Nanobody designs against a lecithin retinol acyltransferase-like protein

An aspartate on a helix near the N-terminus marks this site, with an arginine one turn before it and a glutamate one turn after. The target is a lecithin retinol acyltransferase-like protein from Branchiostoma floridae, possibly a single domain of it, and the binder is a nanobody. Nothing here has been assayed: all structures and effects on binding are model predictions.

Target sequence: MDPSDVRRNNEDAVAECEKGDLIEFPRKKFGGSVSHWAAYVGRGRVIHFTGENKMSAKIQEDRFWDVVGDSVAIINNYLDGEKDVPPREKIVENARSKLGTTGYDAARNNCEHFATWCRYGVKWSQQVC

Starting nanobody: QVQLVESGGSLVQPGGSLRLSCAASGRTDYLRVMGWFRQAPGKEREFVAAIALRGGTPNYADSAKGRFTLSRDNTKNTVYLQMNSLKPDDTAVYYCAAKLLIKGIGEADRYLYWGQGTQVTVSS

Folding the sequences together gives this model.
């Protein structure tokens, strides 16, 4: 996949994204089978559970373009058909309420659990492993 | 990673019909749009038809409206282009394409995944 096509996809994703949308970032460095997840909070920014290693991860706010790296960004609200979705401002409030929170089990699944909790009020994972 | 494979391209007489198929494989659950573009010799690739995969209605280029019908089978991750009343001007390589976002459904440079193409020739 051409890097310019990836960047164009990501420009469209951030332009199409609305507050409270969940964004999935498939990561190539683990063979593409592992995704990172974030909640979009507007103005090109996301809140997500992340860190340099699983022991030091925390919930923080970062710019979309600092998070996406070489991944394609996927807007993926996959539980919208199954769970109630609160107003978009409430989803953002949920995400902000957890800023700075830390935890030992900051595995990739925990980033998805955080994101789904923000939008749906429950922690879900598609079980990548 | 998504792979797209077209089939069904052939030589047909003017006024004839063809059905093209495009099967998607790999991580297809994230695809949002699938569709068809075509490229005639000496021309730029042009939009033919596409559909948003979650409850969408097909979109057609003006040249395809009324003659071509786009349909899908989500159980097989496959889209079909039924082409009727074919004209010599429809002669082209037809490419299946897919993208992850709805925006720019008719714009080729917004599509991430492309098939190898299947030749359609309309000639007497």
């Amino acid at each position: 996949m051409d890097p310019s096509d990836v960047r164009r996809n990501n420009e469209d994703a951030v332009a199409e994204c609305e507050k409270g949308d969940l964004i999935e970032f498939p990561r190539k460095k683990f063979g593409g089978s592992v995704s990172h997840w974030a909640a979009y909070v507007g103005r090109g920014r996301v809140i997500h559970f992340t860190g340099e290693n699983k022991m030091s991860a925390k919930i923080q706010e970062d710019r979309f373009w600092d998070v996406v790296g070489d991944s394609v960004a996927i807007i993926n609200n996959y539980l919208d058909g199954e769970k109630d979705v609160p107003p978009r401002e409430k989803i953002v409030e949920n995400a902000r309420s957890k800023l700075g929170t830390t935890g030992y089990d900051a595995a990739r699944n925990n980033c998805e659990h955080f994101a789904t909790w923000c939008r749906y009020g429950v922690k879900w994972s598609q079980q990548v492993c | 990673q998504v792979q797209l494979v077209e089939s069904g391209g052939s030589l047909v007489q003017p006024g004839g019909s063809l059905r093209l198929s495009c099967a998607a494989s790999g991580r297809t659950d994230y695809l949002r749009v699938m569709g068809w573009f075509r490229q005639a010799p000496g021309k730029e690739r042009e939009f033919v038809a596409a559909i948003a995969l979650r409850g969408g209605t097909p979109n057609y280029a003006d040249s395809a409206k009324g003659r071509f019908t786009l349909s899908r089978d989500n159980t097989k991750n496959t889209v079909y282009l039924q082409m009727n009343s074919l004209k010599p001007d429809d002669t082209a390589v037809y490419y299946c394409a897919a993208k992850l976002l709805i925006k720019g459904i008719g714009e080729a440079d917004r599509y991430l995944y492309w098939g190898q193409g299947t030749q359609v020739t309309v000639s007497s």

Numbering runs sequentially along each chain and follows no antibody scheme. The aspartate is the target's D12. In the starting complex, the binder's CDR3 covers this helix: R110 pairs with target D12, D109 pairs with target R8, and L101 lies across the helix face. The binder's CDR1 reaches target E24, on a strand, and the loop spanning target I74 to N76. Every edit is made in the binder, and each design is compared with the parent sequence, the best one so far.

Here L100T with L112V lowers predicted binding. In the parent sequence, these CDR3 leucines rest against target V72 and against target M1, D5 and N9, respectively. The new design has no reliable pose. Both replacements are shorter and branch close to the backbone, so lost reach is a plausible cause.

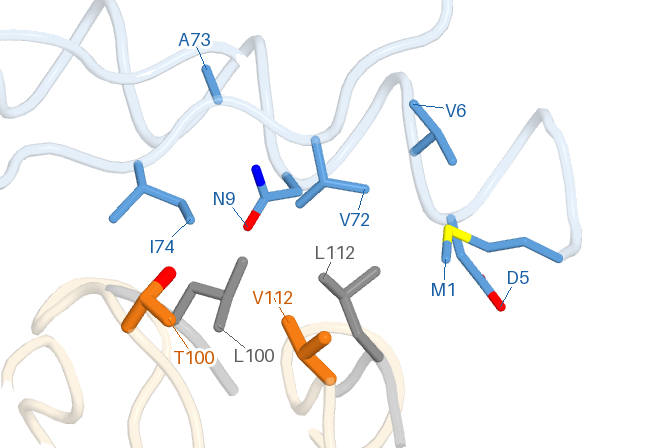
Binder edits L100T and L112V near target M1, D5, N9 and V72, with old side chains in gray, new ones in orange and target residues in blue. Dashes in these pictures mark polar contacts in a single prediction; the text follows the consensus of the predictions, so the two can differ.

After Y30S and R110N, computed binding is worse than that of the parent sequence. Binder Y30 in CDR1 hydrogen-bonds to target E24 and lies against I74 and N76, while binder R110 forms a salt bridge with target D12. The model cannot place this design with confidence. Serine lacks the ring and asparagine the charge, and either loss could matter.

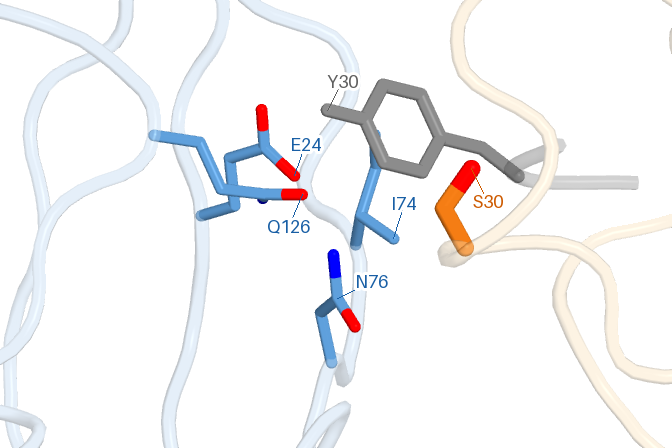
Binder edit Y30S near target E24, I74 and N76.

When R27M and Y113F are applied, predicted binding should stay about the same. Binder R27 in CDR1 has a salt bridge to target E24 and a hydrogen bond to the backbone of G32, and binder Y113 in CDR3 touches target M1. The pose is uncertain, so this only tentatively suggests that the arginine and the tyrosine hydroxyl are dispensable. The parent sequence stays.

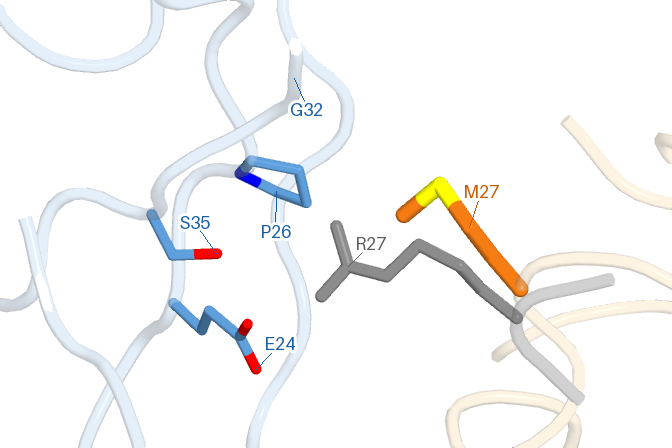
Binder edit R27M near target E24, P26 and G32.

D109Y with L112P computes as negative for binding, and no dependable pose emerges. Tyrosine cannot replace the salt bridge from binder D109 to target R8. Proline shortens the side chain that covers target M1, D5 and N9, and may also distort CDR3.

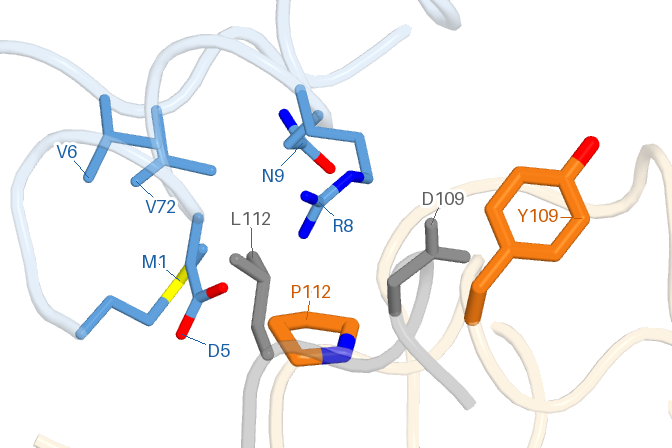
Binder edits D109Y and L112P near target M1, D5, R8 and N9.

Here R27I with L101R lowers predicted binding. Isoleucine gives up the charge that binder R27 offers target E24. Binder L101 fits among target N9, D12, A13, E16 and I75, where a long arginine may be hard to accommodate despite the nearby acids. Without a settled pose, this remains an inference.

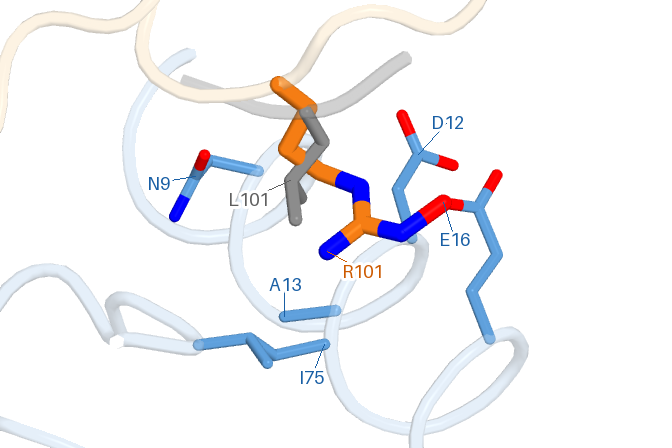
Binder edit L101R near target N9, D12, A13, E16 and I75.

After L101T and K103I, both in CDR3, predicted binding is far better than that of the parent sequence. Binder T101 covers less than the leucine did, just target D12 and A13. But where binder K103 only grazed target D12 and E16, isoleucine settles against both and against A15. Binder R32 gains a salt bridge to target E16, while binder R110 loses its packing on target D12. A closer fit along the helix may explain the gain, though neither edit is tested alone. Both are carried forward.

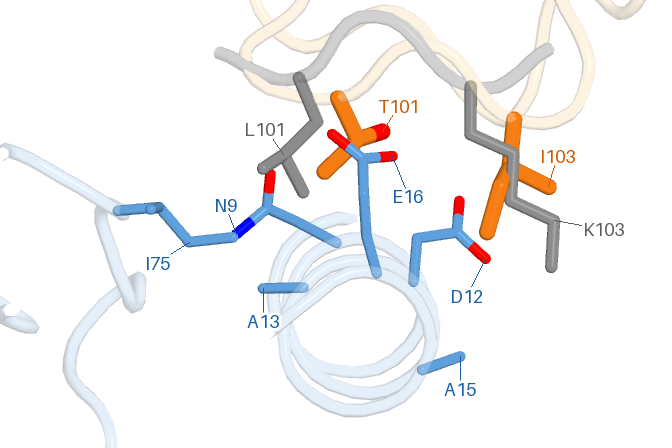
Binder edits L101T and K103I near target D12, A13, A15 and E16.

When Y30K and R110N are applied, contact with the target is expected to weaken sharply. In the current parent sequence, binder Y30 leans on target I74, and binder R110 lies along target R8 while pairing with D12. The design has no trustworthy pose. Lysine probably substitutes poorly for a ring on that hydrophobic surface, and asparagine again removes the charge.

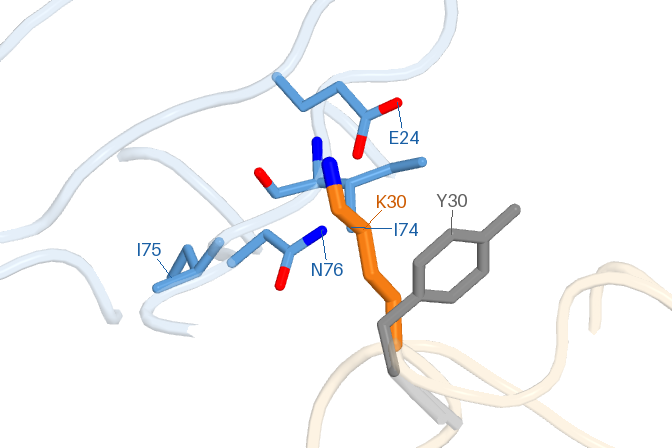
Binder edit Y30K, laid onto the parent sequence's pose, near target E24, I74 and N76.

T101R with D109W computes as strongly negative for binding, and the model settles on no clear pose. Arginine at binder position 101 may crowd target D12 and A13, where threonine sits compactly. Tryptophan replaces the acid that pairs with target R8 with a bulky neutral ring.

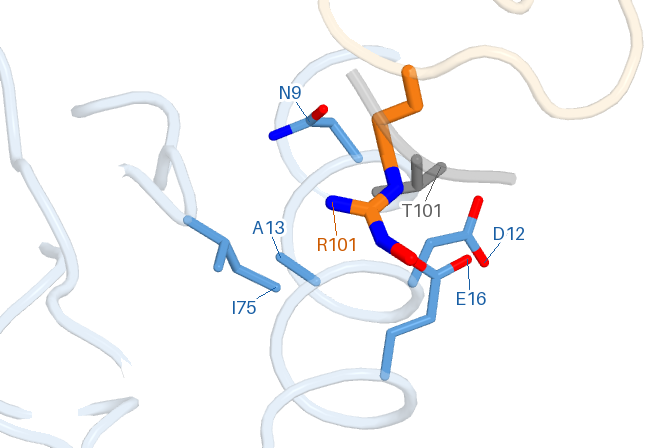
Binder edit T101R near target N9, D12, A13 and E16.

Here Y30H with L112P lowers predicted binding by a wide margin. Histidine offers target I74 a smaller, more polar ring, and proline again displaces the leucine over target M1, D5 and N9. The pose is unreliable, and the two effects cannot be separated.

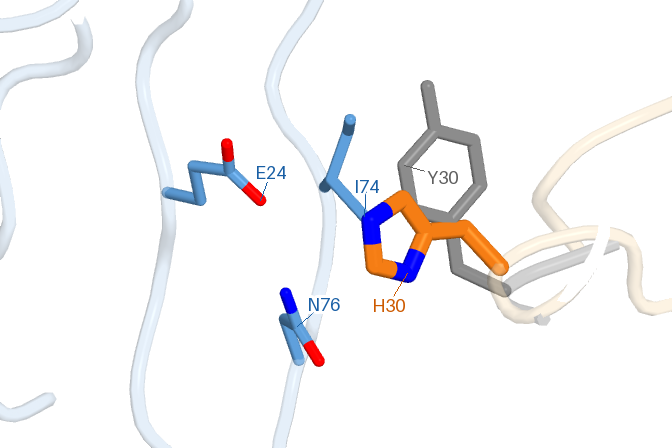
Binder edit Y30H near target E24, I74 and N76.

After M34V and I102K, computed binding is far better than that of the parent sequence. Binder position 34 in CDR1 has no lasting target contact with either side chain. In CDR3, K102 keeps the backbone hydrogen bond to target E16 and now also packs against it, putting a positive side chain beside an acid.

Elsewhere, binder Y30 gains contact with target P26 and binder L100 with target N9. Binder R32 trades its salt bridge with target E16 for a hydrogen bond to the backbone of I75, and binder R27 loses its bridge to target E24. The gain may reflect this broader resettling as well as the lysine. Both edits join the parent sequence.

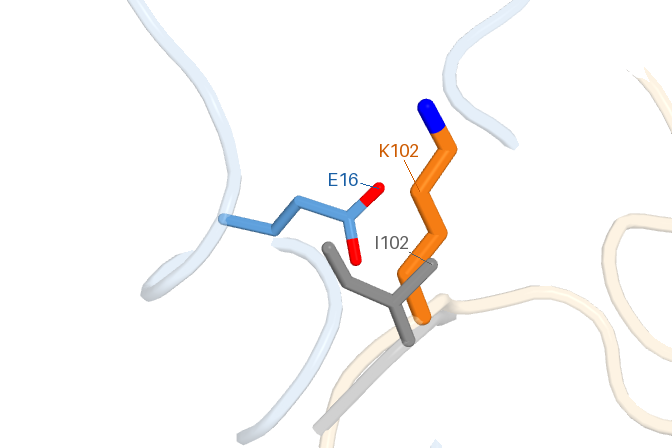
Binder edit I102K beside target E16.

When D109E and R110Y are applied, the modelled interaction should weaken greatly. Binder D109 holds target R8 through a salt bridge and a backbone hydrogen bond, and binder R110 pairs with target D12. Glutamate keeps the charge but lengthens the reach, while tyrosine drops the charge altogether. No convincing pose results, so it is unclear whether glutamate alone would be tolerated.

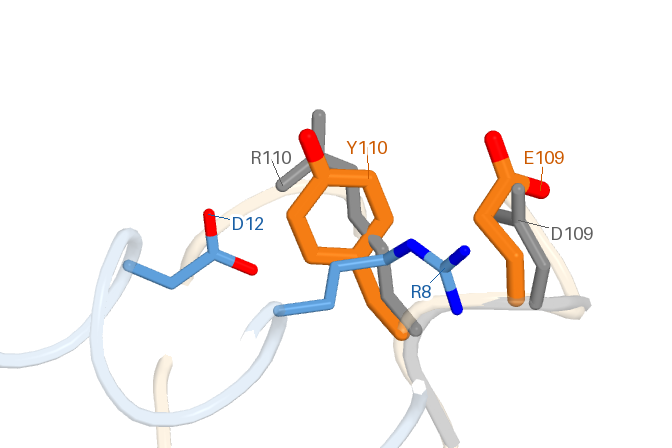
Binder edits D109E and R110Y, laid onto the parent sequence's pose, near target R8 and D12.

D29N with R32K, both in CDR1, computes as flat for binding. Binder D29 has no steady contact, and asparagine only brushes target Y78. Lysine preserves the hydrogen bond from binder position 32 to the backbone of target I75. Binder R27 regains its salt bridge with target E24, while binder Y30 loses hold of target E24 and P26. These shifts may cancel, and the parent sequence is kept.

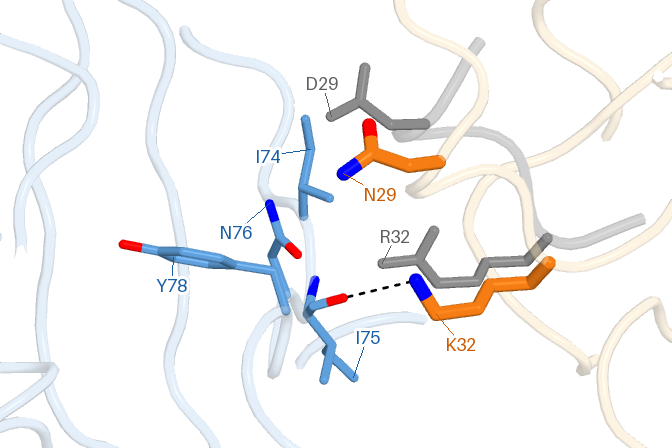
Binder edits D29N and R32K near target I75 and Y78.

Here G104N with I105V, both in CDR3, raises predicted binding. Neither original residue has a steady target contact, nor does the new valine, but the asparagine hydrogen-bonds to target D12. Binder K99 also gains a salt bridge to that aspartate, and binder T101 a hydrogen bond. Surrounding the carboxylate with donors and positive charge is the likely benefit, although the valine may help shape the loop. Both edits are kept.

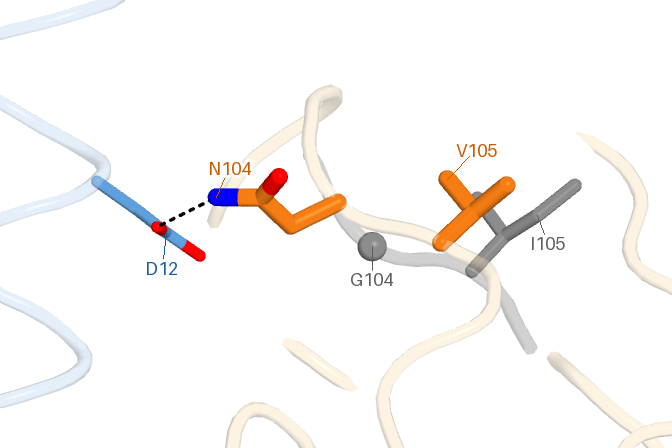
Binder edits G104N and I105V near target D12.

After K99A and D109W, predicted binding is far worse than that of the parent sequence. These CDR3 edits remove the charges that pair binder K99 with target D12 and binder D109 with target R8. The design cannot be placed reliably, which is consistent with ion pairs anchoring the loop to the helix.

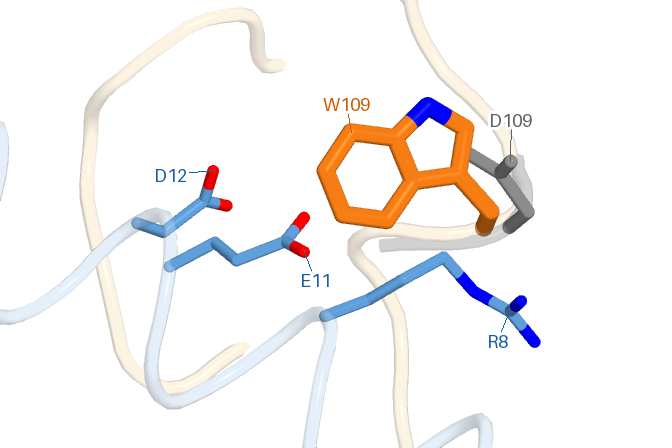
Binder edit D109W, laid onto the parent sequence's pose, near target R8, E11 and D12.

When L100S and T101H are applied, contact with the target is predicted to weaken markedly. Binder L100 packs against target N9, V72 and I74, whereas serine scarcely reaches N9 and I74. Histidine touches more than threonine does, adding hydrogen bonds to target N9 and the backbone of A73, but it gives up the one to D12. Binder K102 also stops packing on target E16. The added contacts apparently do not offset the lost hydrophobic cover and the bond to the aspartate.

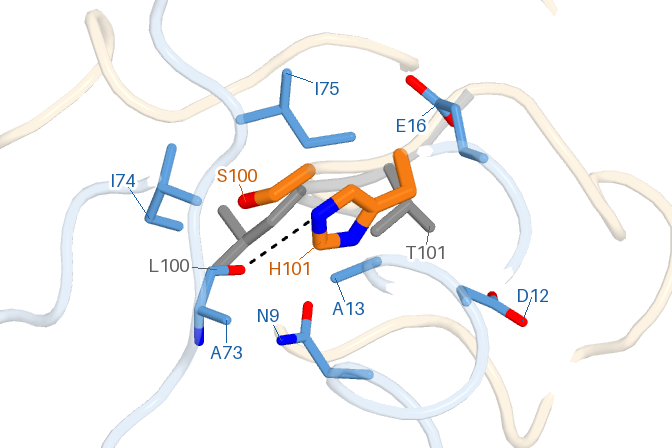
Binder edits L100S and T101H near target N9, D12, A73 and I74.

R32I with K102Y computes as strongly negative for binding. Isoleucine at binder position 32 cannot donate the hydrogen bond to the backbone of target I75 and makes no lasting contact. Tyrosine keeps the lysine's contacts with target E16, which binder T101 now touches too. The lost hydrogen bond is the visible suspect, but both edits also remove positive charge from an acidic site.

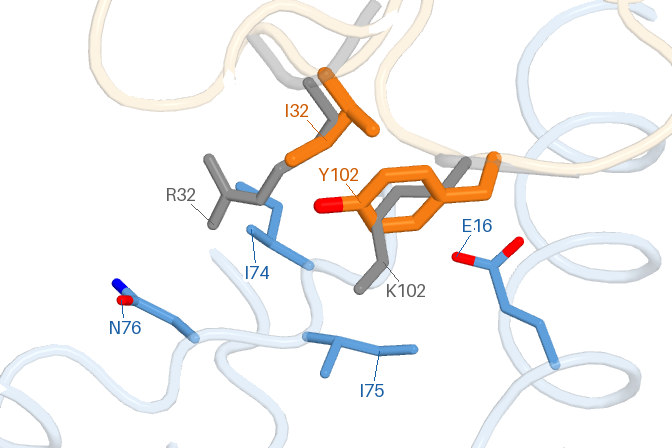
Binder edits R32I and K102Y near target E16 and I75.

Here Y30L with Y113M lowers predicted binding. Leucine at binder position 30 still meets target I74 but loses the hydrogen bond to E24 and the packing on E24 and P26. Methionine at binder position 113 does not stay on target M1. Binder L100 slips off target N9, while binder T101 gains contact with target E16. The rings seem to supply a reach that these aliphatic side chains lack.

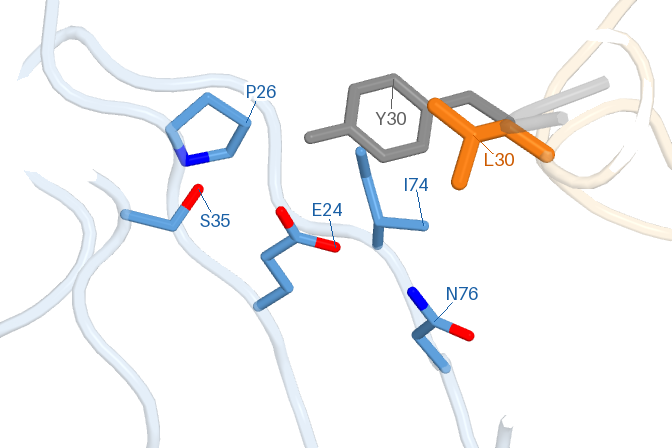
Binder edit Y30L near target E24, P26 and I74.

The best design overall carries M34V, L101T, I102K, K103I, G104N and I105V. Its predicted binding is far better than that of the starting nanobody, and its modelled interface is confident.

Final nanobody: QVQLVESGGSLVQPGGSLRLSCAASGRTDYLRVVGWFRQAPGKEREFVAAIALRGGTPNYADSAKGRFTLSRDNTKNTVYLQMNSLKPDDTAVYYCAAKLTKINVGEADRYLYWGQGTQVTVSS

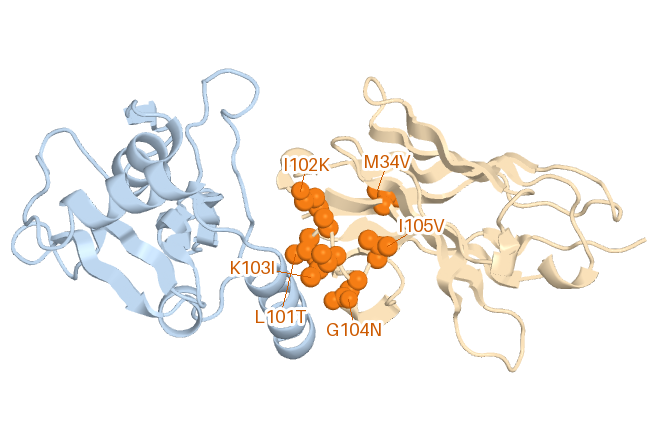
The whole final complex, with the target in pale blue, the binder in pale orange and side chains that differ from the start as orange spheres.

The predictions favor a CDR3 that matches the charges along the target's helix. Target D12 is the hub, met by positive side chains at binder K99 and R110 and small hydrogen-bond donors at binder T101 and N104. Target R8 suits the aspartate at binder 109, and target E16 suits a lysine at binder 102 with an isoleucine alongside at 103. Leucines at binder 100 and 112 cover the target's V72–I74 loop and its N-terminus, helped by an aromatic ring at binder 113.

In CDR1, the predictions favor tyrosine at binder 30, spanning target E24, P26 and I74, and arginine or possibly lysine at binder 32 to reach the backbone of target I75. Binder R27 looks less important. They disfavor neutralizing the ion pairs, placing arginine or histidine at binder 101, shrinking the leucines or swapping out Y30. Because all edits come in pairs, each preference for a single position remains an inference.